# Minibinder design against a sigma-70-like protein

Target, a sigma-70-like protein or one domain of it: MKNKTMDQLKNLVAFNAAISDADEDIQIIQKEMASYGYDDKYVDALNDLKQKVICYRYQKVKICLELYDKIENMEDEQEKRLMKYRYIRGYTWDVIADKMGYSVRQIFNIHNKSLSSVNHFKI

Starting binder, 81 residues: SPRRSRRARVLAERLESSDDPSARADAIATVREWVEEGDLDGLFELLRRVKDREHLPMLALAAARAGGDDADSLFDAFRRQ

A model of the two together, with the target as the first chain:
């Protein structure tokens, strides 16, 4: 049986990746315009990308809001902090390890426990 | 933070009171501030307190736009040459 929470977490990862990719494309186009001057096709491409980013961020905010109470209700403080860092703030694993003062291996162990804790199967 | 929790509660209460037009503008500005600072706890404490469905889409859109929607600045940069 598929868990809705796990699908939402997977969707957040996908939206974060899509946002990152679009932000990189925006930076490339902005650099091109700064170097070579104004062109309507660059402005159109930027507006399209910015609208996509806004749409992805809006969907991300809605999913995060649905998960926020589940995360806040977690009993283990370290698992809760990791889930907020990973899924709400969208940090990479290396950044999370640095912020929490753990090795990356320790972070993966905490993450596995946190997925069990937030997943209703564990009750 | 207790200060952010109080700000979220006060803003949500102001939004729920009728006929306070400054409440919407203040909430949007605060959402922008929190997103730009990376304080998503403040953002979600506000969003989960908003009971009116109309306010929730408005604030979620404000959060989505806060991360770099600046078409006017883009045009200004090009006009300076």
């Amino acid at each position: 049986m598929k868990n809705k929470t796990m699908d939402q977490l997977k969707n957040l990862v996908a939206f974060n990746a899509a946002i990152s990719d679009a932000d990189e494309d925006i930076q490339i186009i902005q650099k091109e315009m700064a170097s070579y001057g104004y062109d309507d096709k660059y402005v159109d491409a930027l507006n399209d990308l910015k609208q996509k980013v806004i749409c992805y961020r809006y969907q991300k905010v809605k999913i995060c809001l649905e998960l926020y109470d589940k995360i806040e209700n977690m009993e283990d403080e370290q698992e809760k902090r990791l889930m907020k860092y990973r899924y709400i703030r969208g940090y990479t694993w290396d950044v999370i390890a640095d912020k929490m003062g753990y090795s990356v291996r320790q972070i993966f162990n905490i993450h596995n426990k946190s997925l069990s804790s937030v997943n209703h199967f564990k009750i | 933070s207790p200060r952010r929790s109080r700000r979220a509660r006060v803003l949500a209460e102001r939004l729920e009171s009728s006929d306070d037009p400054s409440a919407r503008a203040d909430a949007i500005a605060t959402v922008r501030e929190w997103v730009e600072e990376g304080d998503l706890d403040g953002l979600f404490e506000l969003l989960r307190r908003v009971k009116d469905r109309e306010h929730l889409p408005m604030l979620a859109l404000a959060a989505a736009r806060a991360g770099g929607d600046d078409a006017d600045s883009l045009f200004d940069a090009f006009r300076r040459q």

The site lay on target helices, where a hydrophobic patch of Val61, Cys64, Leu65 and Ile88 was bordered by Tyr58, Tyr68 and charged residues. From helix 3 of the starting binder, Phe44 covered this patch, Leu47 met target Leu65, and Asp41 and Arg48 formed salt bridges. The binder's helix 4 ran along target Ile54, Arg57 and Tyr58.

All structures and outcomes were computed, and none was measured experimentally. Each variant was made from, and compared with, the best design up to that point, called the baseline. Residues belong to the binder unless marked as the target's.

Variant 1. Glycine in place of Leu74, in helix 5, was predicted to improve binding. Neither residue kept steady contact with the target, but the binder shifted and Leu40 gained a contact with target Arg89. The benefit was probably indirect, perhaps through the way the binder's helices settled. This variant became the baseline.

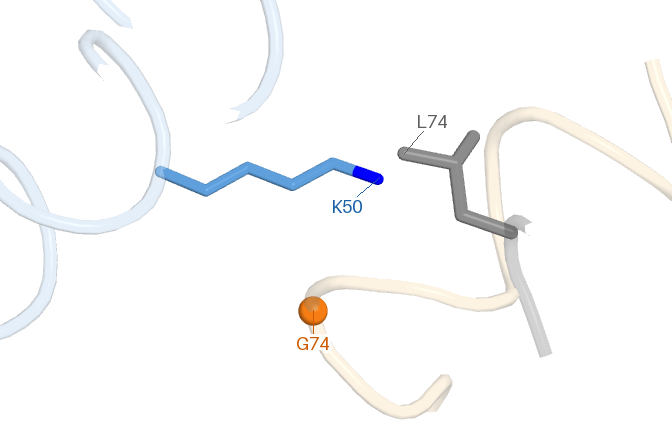
Glycine (orange) in place of Leu74 (gray, overlaid on the new pose), with target Lys50 (blue). Here and below, any dashes link polar atoms that lie close in one sampled model; the text follows the consensus of the predictions, so the two can differ.

Variant 2. With alanine in place of the loop residue Gly67, the modelled interface deteriorated sharply. Alanine pressed against target Arg57, which glycine had only grazed, and the binder moved. Ala60 gained target Val61, but Phe44 lost target Val61 and Ile88, and Ala64 lost target Ile54. A single added methyl group seemed enough to displace the hydrophobic core of the interface, and Gly67 stayed.

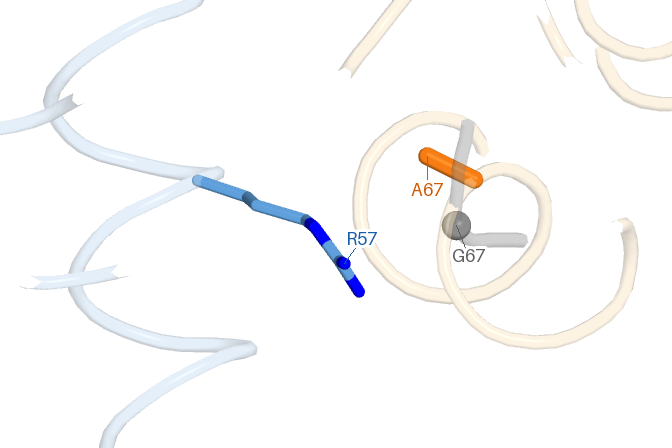
Alanine in place of Gly67, with target Arg57.

Variant 3. Phenylalanine in place of Leu40, arginine in place of Leu47 and tyrosine in place of Arg48 made the binder far less likely to bind, by the model. No reliable complex emerged. In the baseline these helix 3 residues had met target Ile88 and Arg89, Leu65, and Tyr68 and Asp69, respectively. Putting a charge beside Leu65 and removing the salt bridge to Asp69 were both plausible costs, but their effects could not be separated. None was kept.

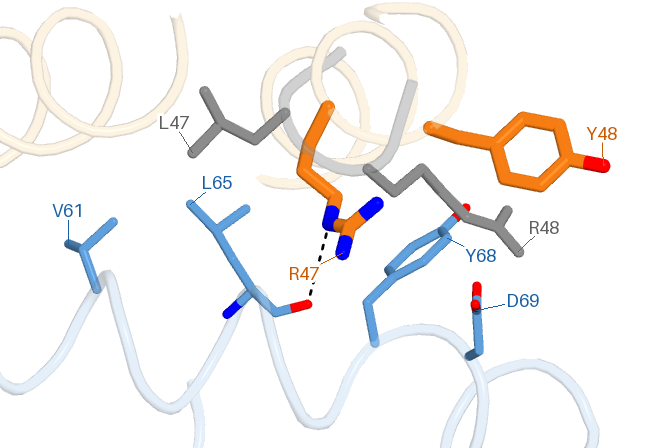
Arginine in place of Leu47 and tyrosine in place of Arg48, with target Val61, Leu65, Tyr68 and Asp69.

Variant 4. Threonine in place of Ala64, in helix 4, was predicted to impair binding severely. Alanine had nestled among target Ile54, Arg57 and Tyr58, whereas the threonine variant could not be placed with confidence. The space was probably too tight for a branched side chain, and Ala64 was retained.

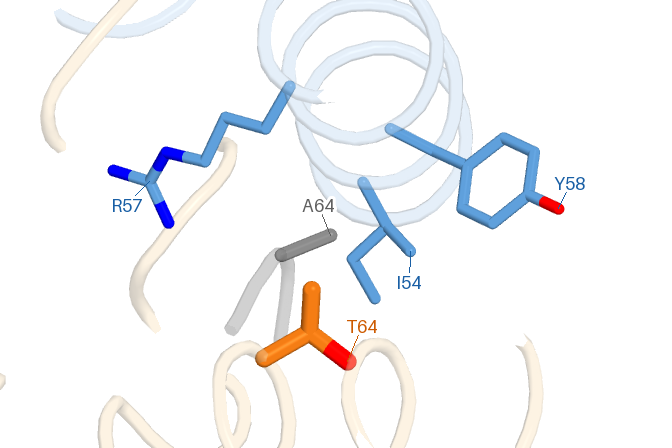
Threonine in place of Ala64, overlaid on the earlier pose, with target Ile54, Arg57 and Tyr58.

Variant 5. With threonine in place of Gly68, glycine in place of Ala71 and phenylalanine in place of Asp72, the modelled interface improved. In this loop after helix 4, Gly68 had only brushed target Arg57, and threonine extended that light contact to target Lys50 and Ile54. Position 71 stayed clear of the target. Phe72 reached target Leu46, where aspartate had held nothing. The new hydrophobic contact may have helped, although it was not tested alone. All three mutations entered the baseline.

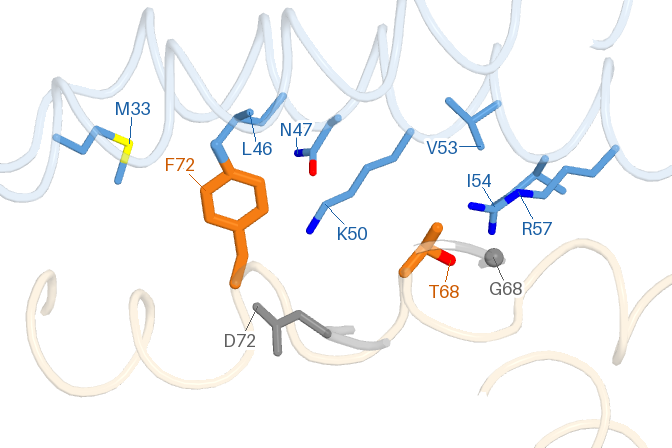
Threonine in place of Gly68 and phenylalanine in place of Asp72, with target Met33, Leu46, Asn47, Lys50, Val53, Ile54 and Arg57.

Variant 6. Lysine in place of Leu61, in helix 4, left the binder less likely to bind, by the model. Lysine still lay against target Tyr58, but the binder shifted and the backbone of Gly38 lost its hydrogen bond to target Arg89. A flexible, charged chain may have seated less well on the aromatic ring. Leu61 stayed.

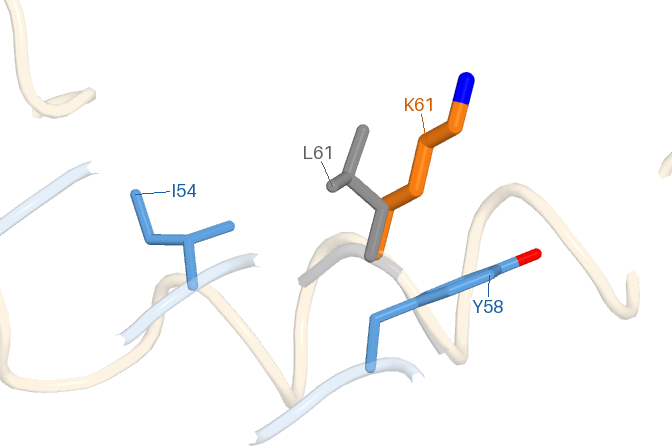
Lysine in place of Leu61, with target Ile54 and Tyr58.

Variant 7. Aspartate in place of Phe44, arginine in place of Phe75 and glutamine in place of Arg79 were together predicted to impair binding greatly. No dependable pose was found. Phe44 had touched target Val61, Cys64, Leu65, Tyr68 and Ile88, while in helix 5 Phe75 had only skimmed target Tyr38 and Arg79 had made no lasting contact. Burying a charge in the hydrophobic patch was the likeliest cause, though it was not isolated. The variant was dropped.

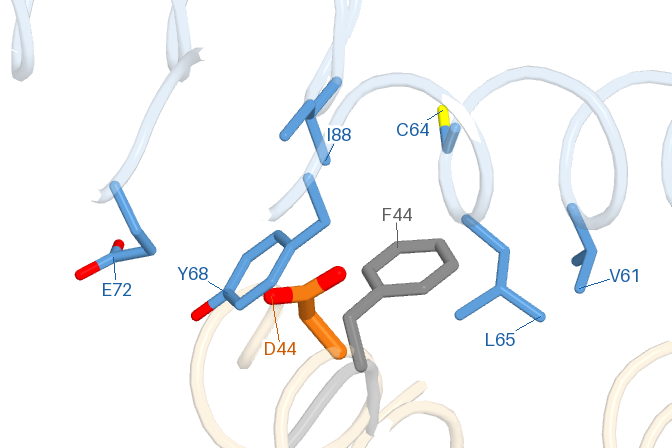
Aspartate in place of Phe44, overlaid on the earlier pose, with target Val61, Cys64, Leu65, Tyr68, Glu72 and Ile88.

Variant 8. Aspartate in place of Pro57, in helix 4, made the binder more likely to bind, by the model. Proline had scarcely reached target Tyr58, whereas aspartate formed a hydrogen bond with it. A carboxylate is a good partner for a tyrosine hydroxyl, which probably explained the gain. Asp57 was carried forward.

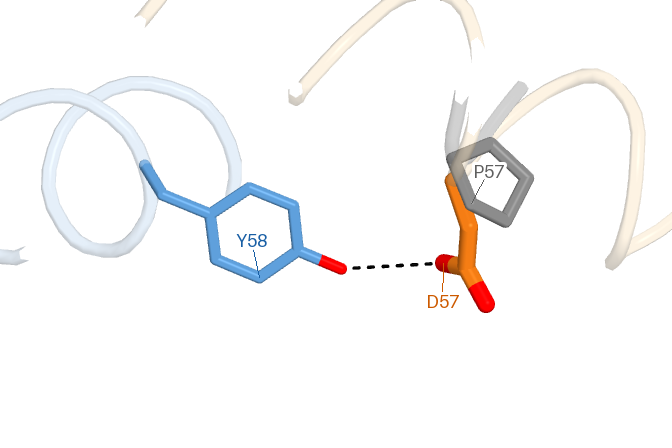
Aspartate in place of Pro57, with target Tyr58.

Variant 9. With valine in place of Ala23, predicted binding was essentially unchanged. This helix 2 position made no steady contact with the target in either form, and the baseline kept alanine.

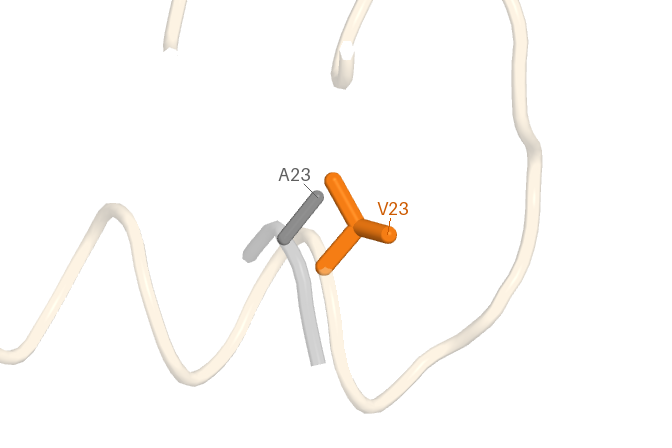
Valine in place of Ala23, with no target residue near enough to draw.

Variant 10. With tryptophan in place of Ala64, the modelled interface deteriorated drastically. Alanine had fitted against target Ile54, Arg57 and Tyr58, with its backbone hydrogen-bonded to Arg57, and tryptophan left no credible complex. Together with the threonine result, this suggested room for only a very small side chain. Ala64 stayed.

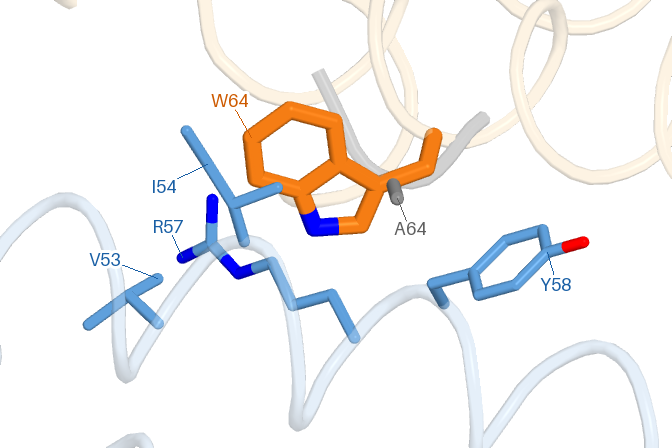
Tryptophan in place of Ala64, with target Val53, Ile54, Arg57 and Tyr58.

Variant 11. Valine in place of Leu47 made the binder much less likely to bind, by the model. Leucine had rested on target Leu65, and with valine the binding pose became uncertain. Valine is shorter and less suited to a helix, so hydrophobicity alone was apparently insufficient here. Leu47 was retained.

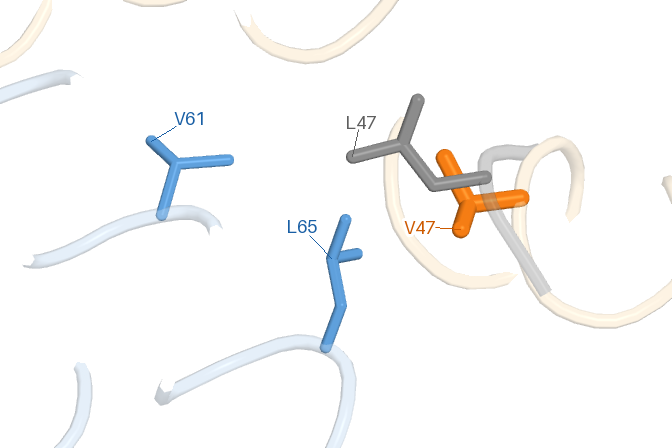
Valine in place of Leu47, with target Val61 and Leu65.

Variant 12. Valine in place of Leu40, arginine in place of Leu56 and valine in place of Ala60 were predicted to improve binding. Val40 kept the contacts with target Ile88 and Arg89, and Arg56 lay against target Leu65 as leucine had. In helix 4, Val60 added target Val61 and Lys62 to alanine's contact with target Tyr58. Fuller packing there may have outweighed the loss of a hydrogen bond from Glu45 to target Tyr68, but no mutation could be credited individually. All three were adopted.

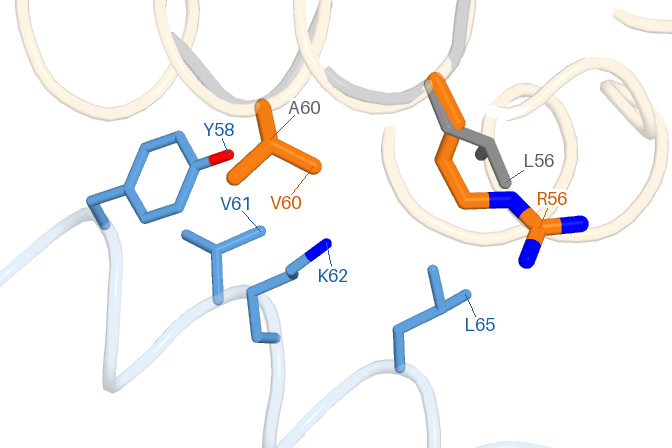
Valine in place of Ala60 and arginine in place of Leu56, with target Tyr58, Val61, Lys62 and Leu65.

Variant 13. When arginine stood in place of Asp41, in helix 3, the modelled interface deteriorated. Aspartate had formed a hydrogen bond with target Tyr68 and a salt bridge with target Lys84, despite lying near the like charge of target Glu72. Arginine made only glancing contact with Tyr68. The binder shifted, and Glu45 moved away from Glu72 and regained its bond to Tyr68, which apparently did not make up for the loss. Asp41 stayed.

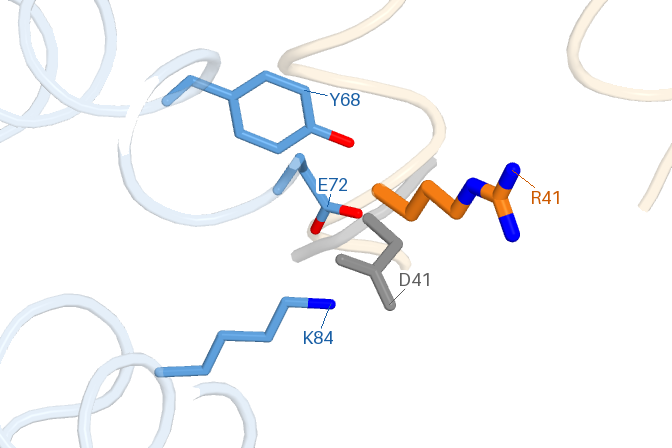
Arginine in place of Asp41, with target Tyr68, Glu72 and Lys84.

Variant 14. Tyrosine in place of Leu47 was predicted to impair binding severely. Leucine's contact with target Leu65 gave way to a complex that could not be modelled reliably. Since both a smaller and a larger side chain had fared poorly, the position seemed to depend on leucine's particular shape. The baseline was unchanged.

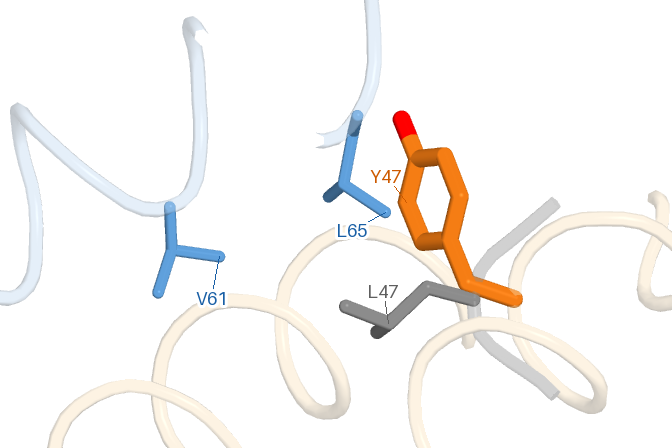
Tyrosine in place of Leu47, with target Val61 and Leu65.

Variant 15. With leucine in place of Val40, aspartate in place of Phe72 and alanine in place of Gly74, the binder was less likely to bind, by the model. Position 40 kept the same partners and position 74 still had none. Phe72, by then lying against target Lys50 and Ile54, lost both contacts on becoming aspartate, while Phe78 picked up target Met33. This again pointed to a role for the ring at 72 without isolating it. None of the mutations was kept.

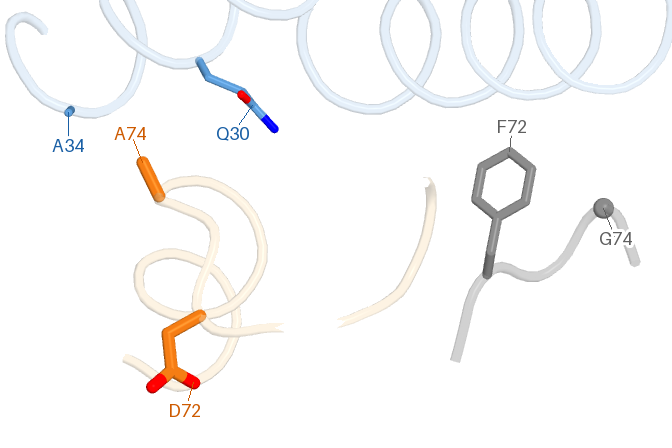
Aspartate in place of Phe72 and alanine in place of Gly74, with target Gln30 and Ala34.

Variant 16. Aspartate in place of Ser73 left the modelled interface about as good as before. Neither side chain at this loop position engaged the target steadily, so the added charge had no evident partner. Ser73 remained.

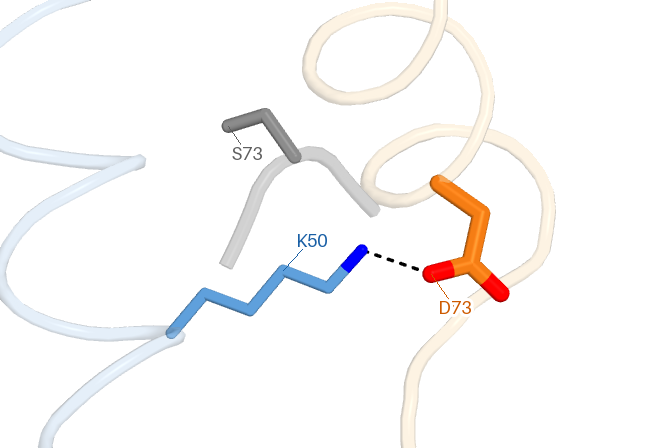
Aspartate in place of Ser73, with target Lys50.

Variant 17. Methionine in place of Phe78, in helix 5, made little difference to predicted binding. Phenylalanine had no lasting target contact, and methionine just brushed target Tyr91. The binder shifted and Phe72 lost target Lys50, suggesting that this peripheral contact was dispensable. Phe78 was kept.

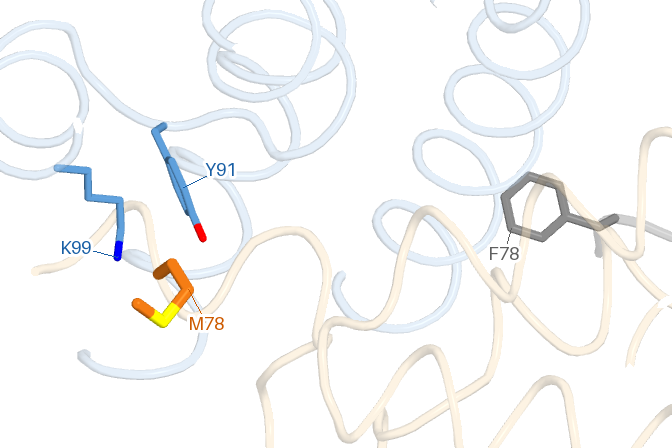
Methionine in place of Phe78, with target Tyr91 and Lys99.

Variant 18. With methionine in place of Leu61, asparagine in place of Arg65 and leucine in place of Ala66, the modelled interface deteriorated greatly. Met61 still met target Tyr58, but the shorter Asn65 hardly reached target Ile54, and the loop backbone at 66 lost its hydrogen bond to target Arg57. The binder moved, bringing Phe72 onto target Ile26. The end of helix 4 had probably lost its hold, though the three effects could not be separated. The variant was discarded.

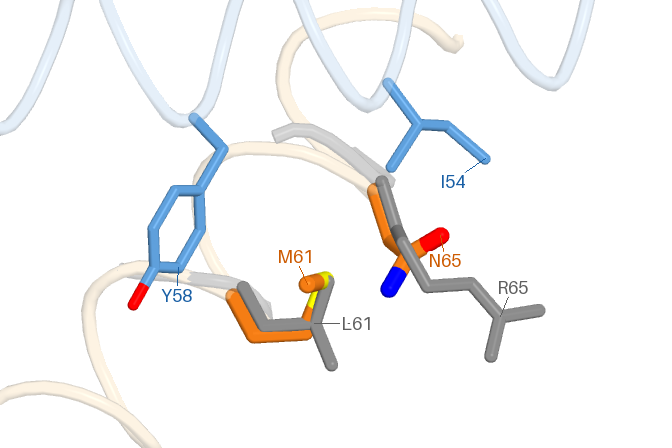
Methionine in place of Leu61 and asparagine in place of Arg65, with target Ile54 and Tyr58.

The best design was variant 12, which combined Val40, Arg56, Asp57, Val60, Thr68, Gly71, Phe72 and Gly74. By the model, it was far more likely to bind than the starting binder, and its interface was predicted with confidence.

Final binder: SPRRSRRARVLAERLESSDDPSARADAIATVREWVEEGDVDGLFELLRRVKDREHRDMLVLAAARAGTDDGFSGFDAFRRQ

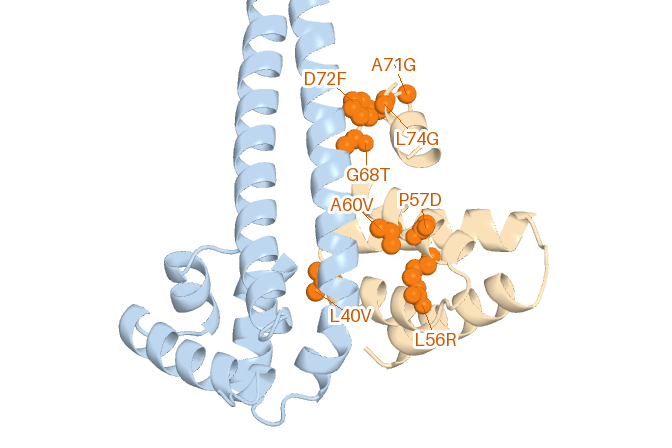
The final complex, with the target pale blue, the binder pale orange and side chains that differ from the start as orange spheres.

The predictions favored a closely fitted hydrophobic core: Phe44 across target Val61, Cys64, Leu65, Tyr68 and Ile88, leucine at 47 against target Leu65, and valine or leucine at 40 against target Ile88. Along helix 4 they favored Leu61 on target Tyr58 and a small Ala64, followed by a loop that kept Gly67 and a backbone hydrogen bond to target Arg57. Val60, Phe72, and the long side chains of Arg48 and Arg65 also belonged to the favored interface, but were never varied alone.

At the rim, the model preferred acidic residues with nearby partners: Asp41 for target Tyr68 and Lys84, and Asp57, which first bonded to target Tyr58 and in the final design formed a salt bridge with target Lys62. The predictions argued against added bulk at 64 or 67, a smaller or larger residue at 47, a positive charge at 41 or 61 and, less certainly, any charge in the hydrophobic core.